The target was a thioredoxin-dependent peroxiredoxin from Clostridia, with this sequence: MIETGKKLPDFELLDDAGNTVTSEDLRGHKSILYFYPKDNTPGCTNEAVSFENAREELEKEGYQIIGVSKDSVDSHKRFKEKYLLNFTLLSDPELQLIKAMGVWVEKKMFGKKYFGVARTTFLIDENLKIDKVYPNVKPAGHGEEILKGIRSQQ

The starting point was an 88-residue minibinder: GIQEKIAEVEKLYQEVKQKAQEDDGDDEEFAKLLDELIEAAMELLEELEEQGGSFEEAKKLLEAFMDAVFDGDDDVGEKYEQLMAALQ

Structure prediction before any mutation:
């Protein structure tokens, strides 16, 4: 996975409303960029809700929240509507950003290897530099974990 | 109903196990089967939620099973058996 101090790779993806979002759109803003396997699953829903619960406080700290998965634009739209999420979700079905960030990783089940998304959160500064990496994320309470981590850096 | 959703999860789980044992495994086909299993598990979870609190243990075990599938945990088989026992 991409390391702290590296530049956020260039990307161009659609958000949940079908608008184009690029890496340059993040310049000038602090961002929480988190990667998850699949909309509507219990772990991914708990994680998204935890970010929503912390969203206003994270925004007071100067951070916008951006979630990324390989799900479609329509899936993201329905996911946000069902769980009342108010932050951006990016659709990456071609694995453009997921692979560029190094979070498309080898997994194993019943001895068989396959690839999937490693649940990972990145803090990105206003200059598109990766400020911090949270690997191997446990979904429950993760939004609050990020908020606490940001506040403890003072 | 619940029984139909349980049967679909059981069917897809066995297909995943069988596909994992094939020597010439197609990684893309295997990942597709895992996606199908997760979709079936999500449908079962929705049905359990509609039935109310009487299925609270089964719902927790189903969620743990789904997380194990996503994480590729070694204990996915054990979690499946616990789930199926709770659904009986």
């Amino acid at each position: 996975m991409i390391e702290t101090g590296k530049k956020l790779p260039d990307f161009e993806l659609l958000d949940d409303a079908g608008n184009t979002v690029t890496s340059e759109d993040l310049r000038g803003h602090k961002s929480i960029l988190y990667f998850y396997p699949k909309d509507n699953t219990p772990g991914c829903t708990n994680e998204a809700v935890s970010f929503e619960n912390a969203r206003e406080e994270l925004e007071k700290e100067g951070y916008q929240i951006i979630g990324v998965s390989k799900d479609s634009v329509d899936s993201h739209k329905r996911f946000k509507e069902k769980y009342l999420l108010n932050f951006t979700l990016l659709s990456d079905p071609e694995l453009q950003l997921i692979k560029a960030m190094g979070v498309w990783v080898e997994k194993k089940m019943f001895g068989k290897k396959y690839f999937g998304v490693a649940r990972t959160t990145f803090l990105i500064d206003e200059n598109l530099k990766i400020d911090k990496v949270y690997p191997n994320v446990k979904p429950a309470g993760h939004g609050e974990e990020i908020l606490k981590g940001i506040r403890s850096q003072q | 109903g619940i029984q139909e959703k349980i049967a679909e999860v059981e069917k897809l789980y066995q297909e995943v196990k069988q596909k994992a044992q094939e020597d010439d495994g197609d990684d893309e086909e295997f990942a597709k089967l895992l996606d199908e299993l997760i979709e079936a598990a999500m449908e079962l979870l929705e049905e359990l939620e509609e039935q109310g609190g009487s299925f609270e243990e089964a719902k927790k075990l189903l969620e743990a099973f789904m997380d194990a599938v996503f994480d590729g945990d070694d204990d996915v088989g054990e979690k499946y058996e616990q789930l199926m026992a709770a659904l009986q």

The site had two main parts. Binder helices 2 and 3 lay against the target stretch from Pro37 to Pro42, while all four helices helped to surround the target's Met109, Phe110, Lys112 and Tyr114. Every structure and outcome here was computed, and nothing was measured in an assay.

## Design 1

We begin with Val16Arg, Lys17Ser and Asp26Glu, which greatly reduced predicted binding. Binder Val16 and Lys17 had rested against target Phe110, but this variant could not be placed reliably. A long, charged arginine may have suited that nonpolar contact poorly. The start remained the best design so far.

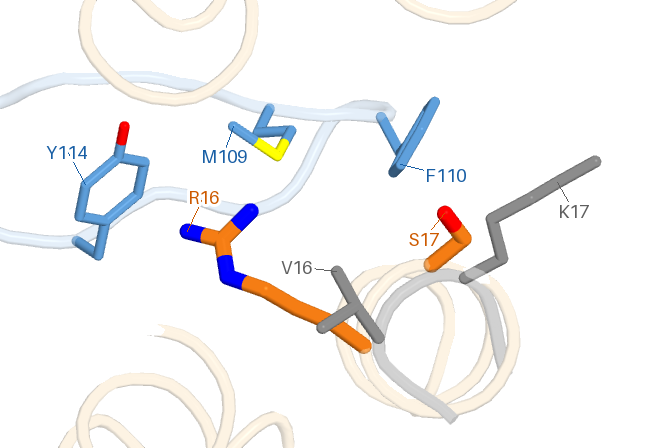
Val16Arg and Lys17Ser are overlaid on the earlier pose, with old side chains gray, new ones orange, and target Met109, Phe110 and Tyr114 blue. The close-ups each come from a single predicted structure, whose polar contacts are dashed; some don't hold up in repeat predictions, and the text doesn't count them.

## Design 2

With Lys17Ser, Phe30Leu and Glu46Phe, the binder was predicted to bind worse. Ser17 only grazed target Phe110, and Leu30 kept target Lys112 and Tyr114 but lost Met109. Phe46 found no lasting partner. The shorter side chains probably left this patch less well covered, and the replacements were dropped.

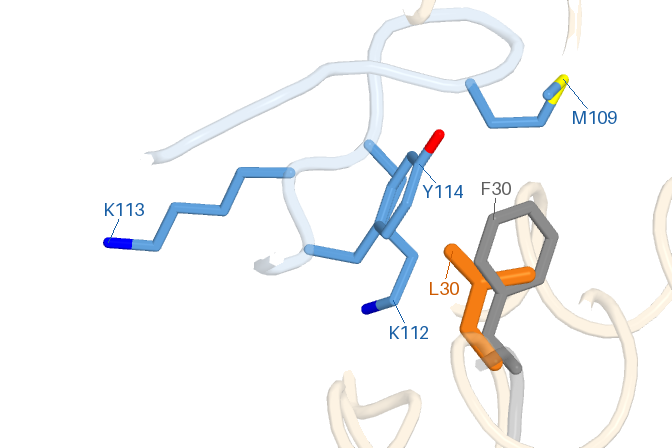
Phe30Leu is shown with target Met109, Lys112 and Tyr114.

## Design 3

Glu63Ala, Val69Leu and Phe70Tyr left predicted binding about unchanged. Each kept its target partners: Pro42 for Ala63, Met109 and Tyr114 for Leu69, and Pro37, Lys38, Thr41 and Lys107 for Tyr70. The new side chains apparently did much the same job, and none was kept.

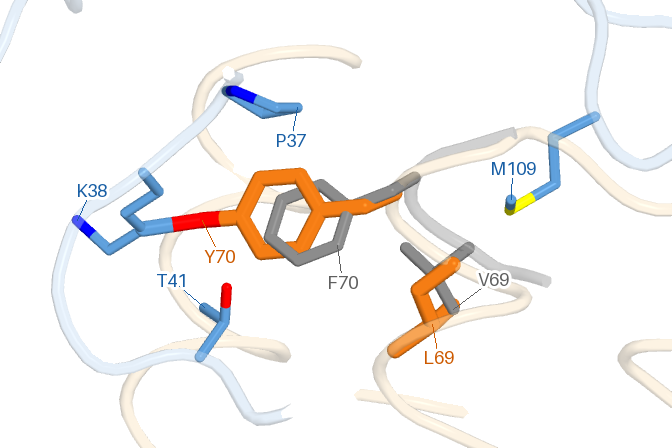
Phe70Tyr and Val69Leu appear with target Pro37, Lys38, Thr41 and Met109.

## Design 4

Asp26Ala, Leu34Lys and Asp71Glu were predicted to be harmless. Lys34 lay against target Met109 and Tyr114 as leucine had, presumably through its hydrocarbon stem. Glu71 gained salt bridges to target Lys107 and Arg119, but with no net benefit, so the start stayed in place.

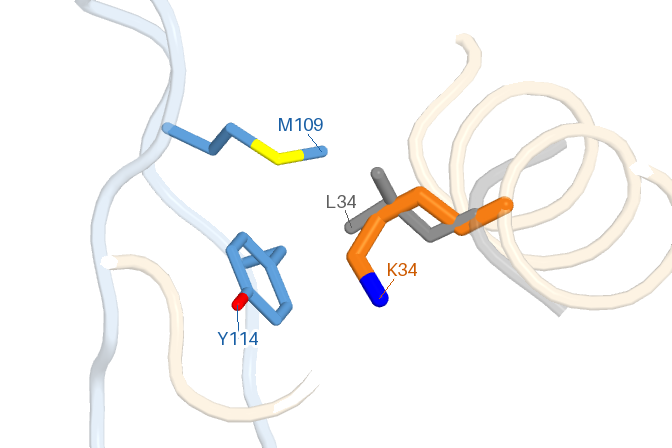
Leu34Lys is drawn beside target Met109 and Tyr114.

## Design 5

Next came Ala20Val, Asp35Lys and Glu63Met, predicted to be very harmful and discarded. No dependable pose emerged, so we can only infer why. Valine may have crowded target Phe110 and Lys112, where alanine had fitted, or the new lysine may have been repelled by target Lys70.

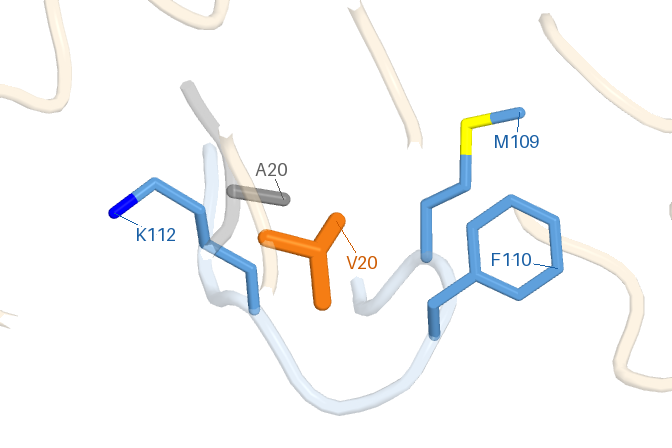
Ala20Val is shown with target Met109, Phe110 and Lys112.

## Design 6

After Asp26Tyr, Leu34Pro and Asp71Tyr, predicted binding was essentially unchanged. Tyr26 reached target Phe115, Tyr71 hydrogen-bonded to the backbone of target Val137, and Pro34 retained leucine's partners. Proline tends to disturb helices, which may have offset the new contacts. Nothing was carried forward.

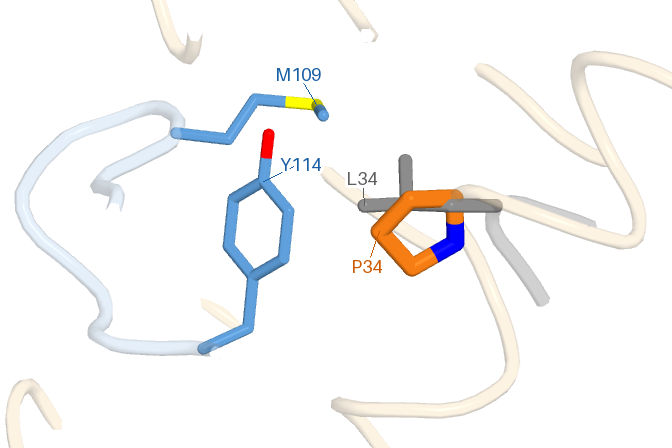
Leu34Pro appears beside target Met109 and Tyr114.

## Design 7

Ile38Leu, Met42Ile and Lys79Arg were predicted to be harmless, though not helpful enough to keep. Leu38 still met target Lys38, Ile42 still met target Asn40 and Thr41, and Arg79 made no lasting contact. Binder Asp35 gained a salt bridge to target Lys38, while binder Val69 lost its backbone hydrogen bond to target Tyr114, perhaps an even trade.

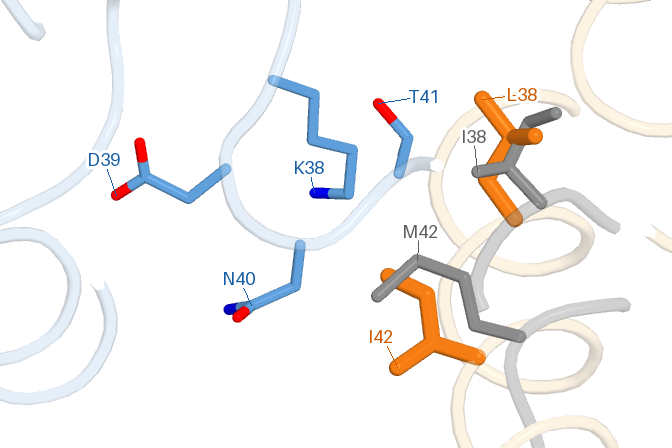
Met42Ile and Ile38Leu are shown along target Lys38 to Thr41.

## Design 8

The binder carrying Tyr13Ser, Lys17Tyr and Phe70Trp was predicted to bind worse and was set aside. Tyr17 and Trp70 preserved the earlier contacts, but Ser13 no longer reached target Phe110. Losing the aromatic ring at position 13 was a plausible cause, though it was not tested alone.

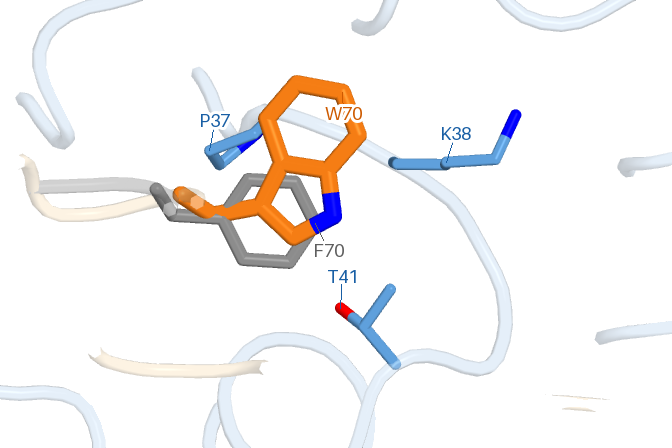
Phe70Trp is drawn with target Pro37, Lys38 and Thr41.

## Design 9

Glu22Asp, Asp27Glu and Gly72Ala greatly improved predicted binding. These positions had made little or no contact. Now Asp22 formed a backbone hydrogen bond to target Lys112, the longer Glu27 lay against target Lys113, and the methyl of Ala72 met target Lys107. Binder Ala31 also gained target Tyr114, although some packing elsewhere was lost. Together the replacements may have seated the binder better along the target's strands, and this became the best design so far.

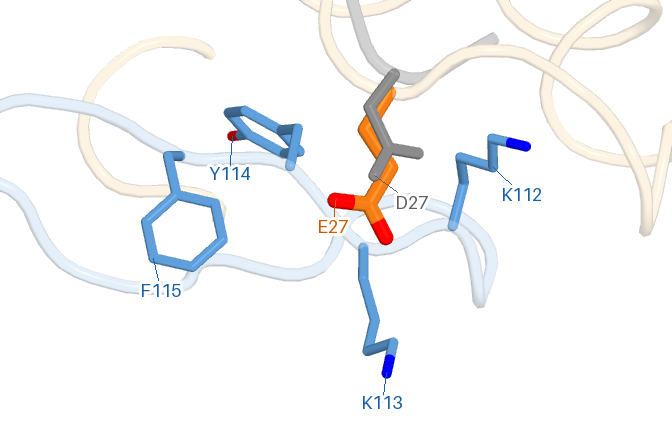
Asp27Glu appears with target Lys112 to Phe115.

## Design 10

Adding Val16Met and Gly25Trp was predicted to be very harmful, and neither was kept. Met16 only brushed target Phe110, where valine had sat snugly. Trp25 engaged target Lys112 and Lys113, but binder Phe30, Ala31 and Val76 lost contacts nearby. The extra bulk may have pushed the surfaces out of register.

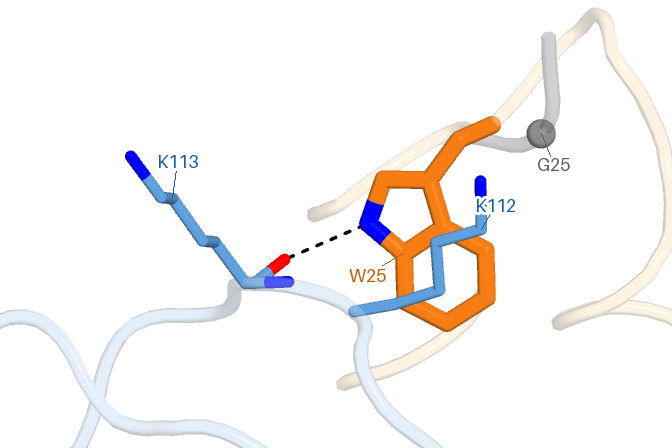
Gly25Trp is shown beside target Lys112 and Lys113.

## Design 11

With Phe30His, Phe70Asn and Val76Ala, the binder was predicted to bind better. His30 stayed against target Lys112 and Tyr114 and hydrogen-bonded to the target backbone at Met109 and Lys112, which a phenyl ring cannot do. Asn70 gave up target Pro37 and Lys38 but hydrogen-bonded to Thr41, and Ala76 kept valine's partners. The polar contacts may have helped, though the credit could not be divided. This became the best design so far.

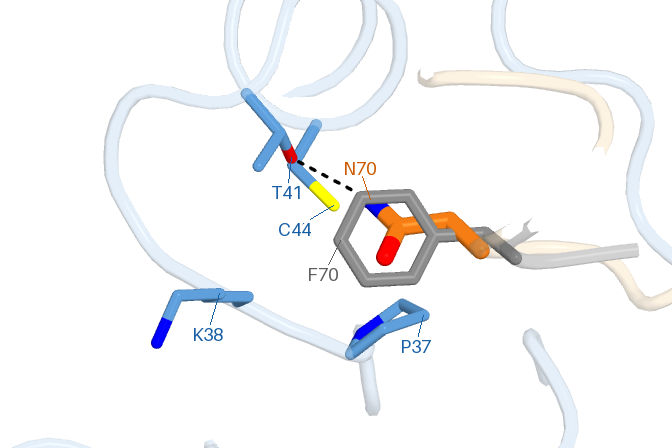
Phe70Asn is drawn with target Pro37, Lys38, Thr41 and Cys44.

## Design 12

Predicted binding was sharply reduced by Ala31Leu and Met42Lys, which were dropped. Lys42 lost methionine's contact with target Thr41 and, despite a hydrogen bond to target Asp39, placed a positive charge near target Lys38. Binder Asp35 lost its salt bridge to that lysine. Repulsion was a likely factor, although the larger Leu31, now reaching target Trp104, may also have disturbed binder His30.

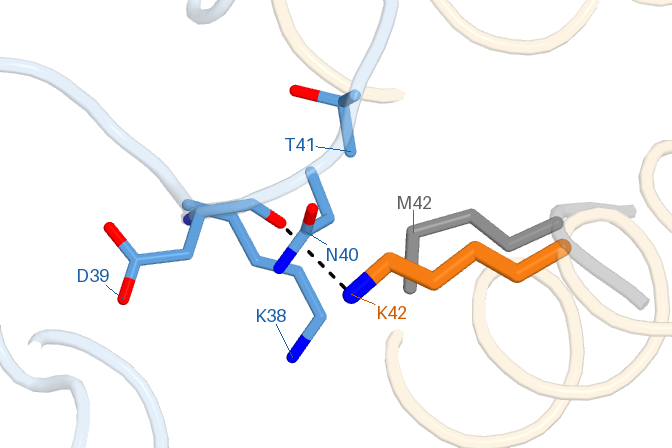
Met42Lys is shown along target Lys38 to Thr41.

## Design 13

Lys17Asn, Glu27Ala and Ala72Leu were predicted to be harmful and were not retained. Leu72 spread onto target Met109, Tyr114 and Phe115, and position 27 exchanged target Lys113 for Phe115. Meanwhile, binder His30 lost its hydrogen bonds to the target backbone. The added contacts seemed to come at the expense of the existing fit.

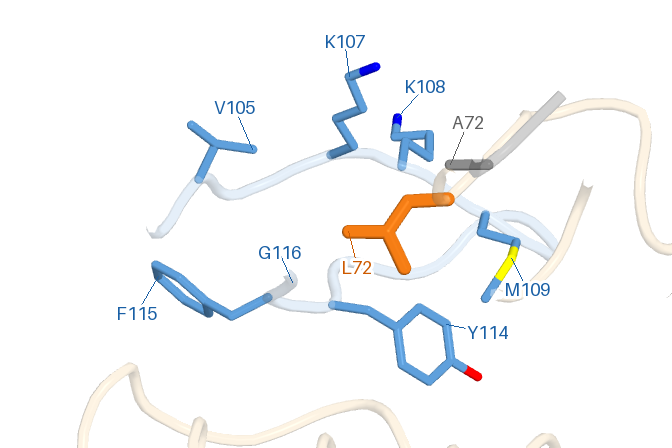
Ala72Leu appears among target Lys107, Met109, Tyr114 and Phe115.

## Design 14

Ile38Leu and Met42Ile returned, and predicted binding improved. Their own target partners remained Lys38, Asn40 and Thr41, but binder Asp35 gained a salt bridge to target Lys70 and binder Asn70 reached target Pro37. The pair had been neutral alongside Lys79Arg in design 7, so its value may have depended on the surrounding residues. Both joined the best design so far.

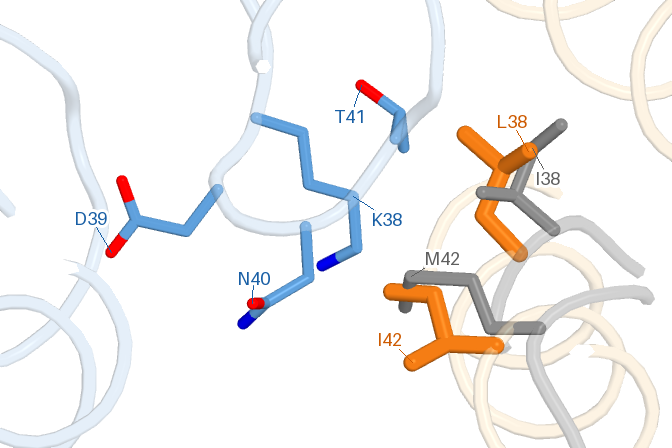
Met42Ile and Ile38Leu are drawn with target Lys38 to Thr41.

## Design 15

Glu46Asp and Glu50Ala left predicted binding about unchanged and were not adopted. The shorter Asp46 kept the salt bridge to target Lys82, suggesting that either acid served. Position 50 had no lasting target contact before or after.

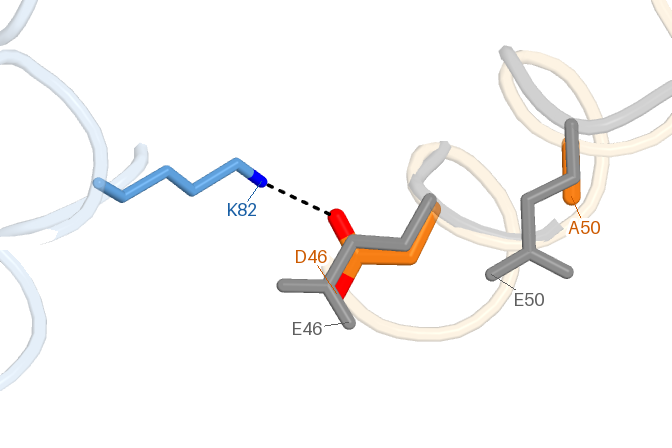
Glu46Asp and Glu50Ala are shown with target Lys82.

## Design 16

With Val16Trp and Asn70Tyr, the binder was predicted to bind far worse, and both were discarded. Trp16 added target Met109 to its contacts. Tyr70 gained target Lys38 but lost the hydrogen bond to Thr41, and binder His30 lost its bonds to the target backbone. Since Tyr70 had been tolerated in design 3, crowding by Trp16 seemed the likelier cause.

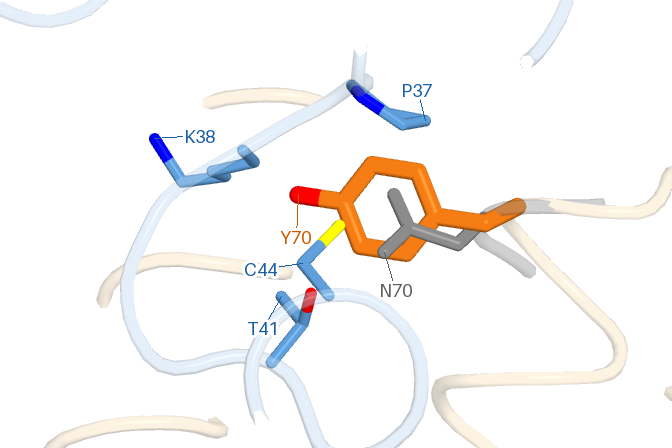
Asn70Tyr appears with target Pro37, Lys38, Thr41 and Cys44.

## Design 17

Gly25Val, His30Phe and Glu46Asp were predicted to be harmless, and none was kept. Val25 preserved the backbone hydrogen bond to target Lys112 and also leaned against it, while Asp46 still paired with target Lys82. Phe30 traded histidine's hydrogen bonds for packing against target Met109, suggesting that those bonds were not indispensable.

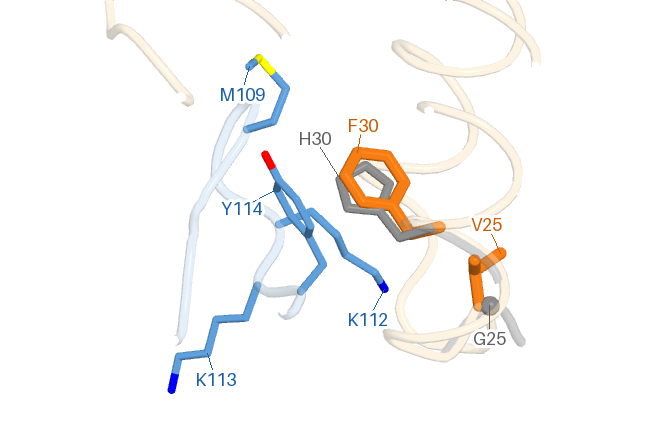
His30Phe and Gly25Val are drawn with target Met109, Lys112 and Tyr114.

## What the predictions favored

The best overall was design 14, predicted to bind far better than the start. It carried Glu22Asp, Asp27Glu, Phe30His, Ile38Leu, Met42Ile, Phe70Asn, Gly72Ala and Val76Ala.

Its sequence was: GIQEKIAEVEKLYQEVKQKAQDDDGDEEEHAKLLDELLEAAIELLEELEEQGGSFEEAKKLLEAFMDAVNDADDDAGEKYEQLMAALQ

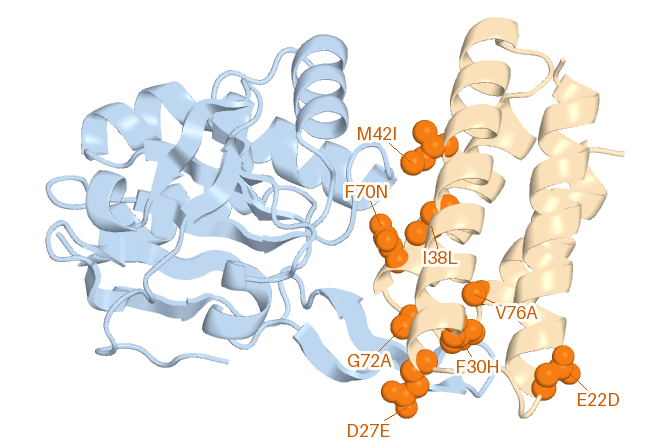
The final complex shows the target in pale blue and the binder in pale orange, with side chains that differ from the start as orange spheres.

So what did this target want? Around its Phe110, the predictions favored binder Tyr13, Val16 and Lys17. Along its neighboring strands, they favored a ring at binder position 30, either histidine or phenylalanine, with alanines at 20, 31 and 72. Asp22 and Glu27 arrived with Ala72 in the largest predicted gain.

Around target Pro37 to Pro42, they favored nonpolar binder Leu38, Ile42 and Met66, with Asn70 as a hydrogen-bond partner for target Thr41. Acidic binder residues at 35, 39, 46, 49 and 71 complemented the target's lysines and Arg119.

The predictions argued against larger side chains at binder position 16, stripping the cover from target Phe110, and positive charge at binder positions 35 or 42. Because replacements always came in groups, these preferences remained inferences. Overall, the predictions favored modest adjustments of fit over added bulk that gained one contact while disturbing others.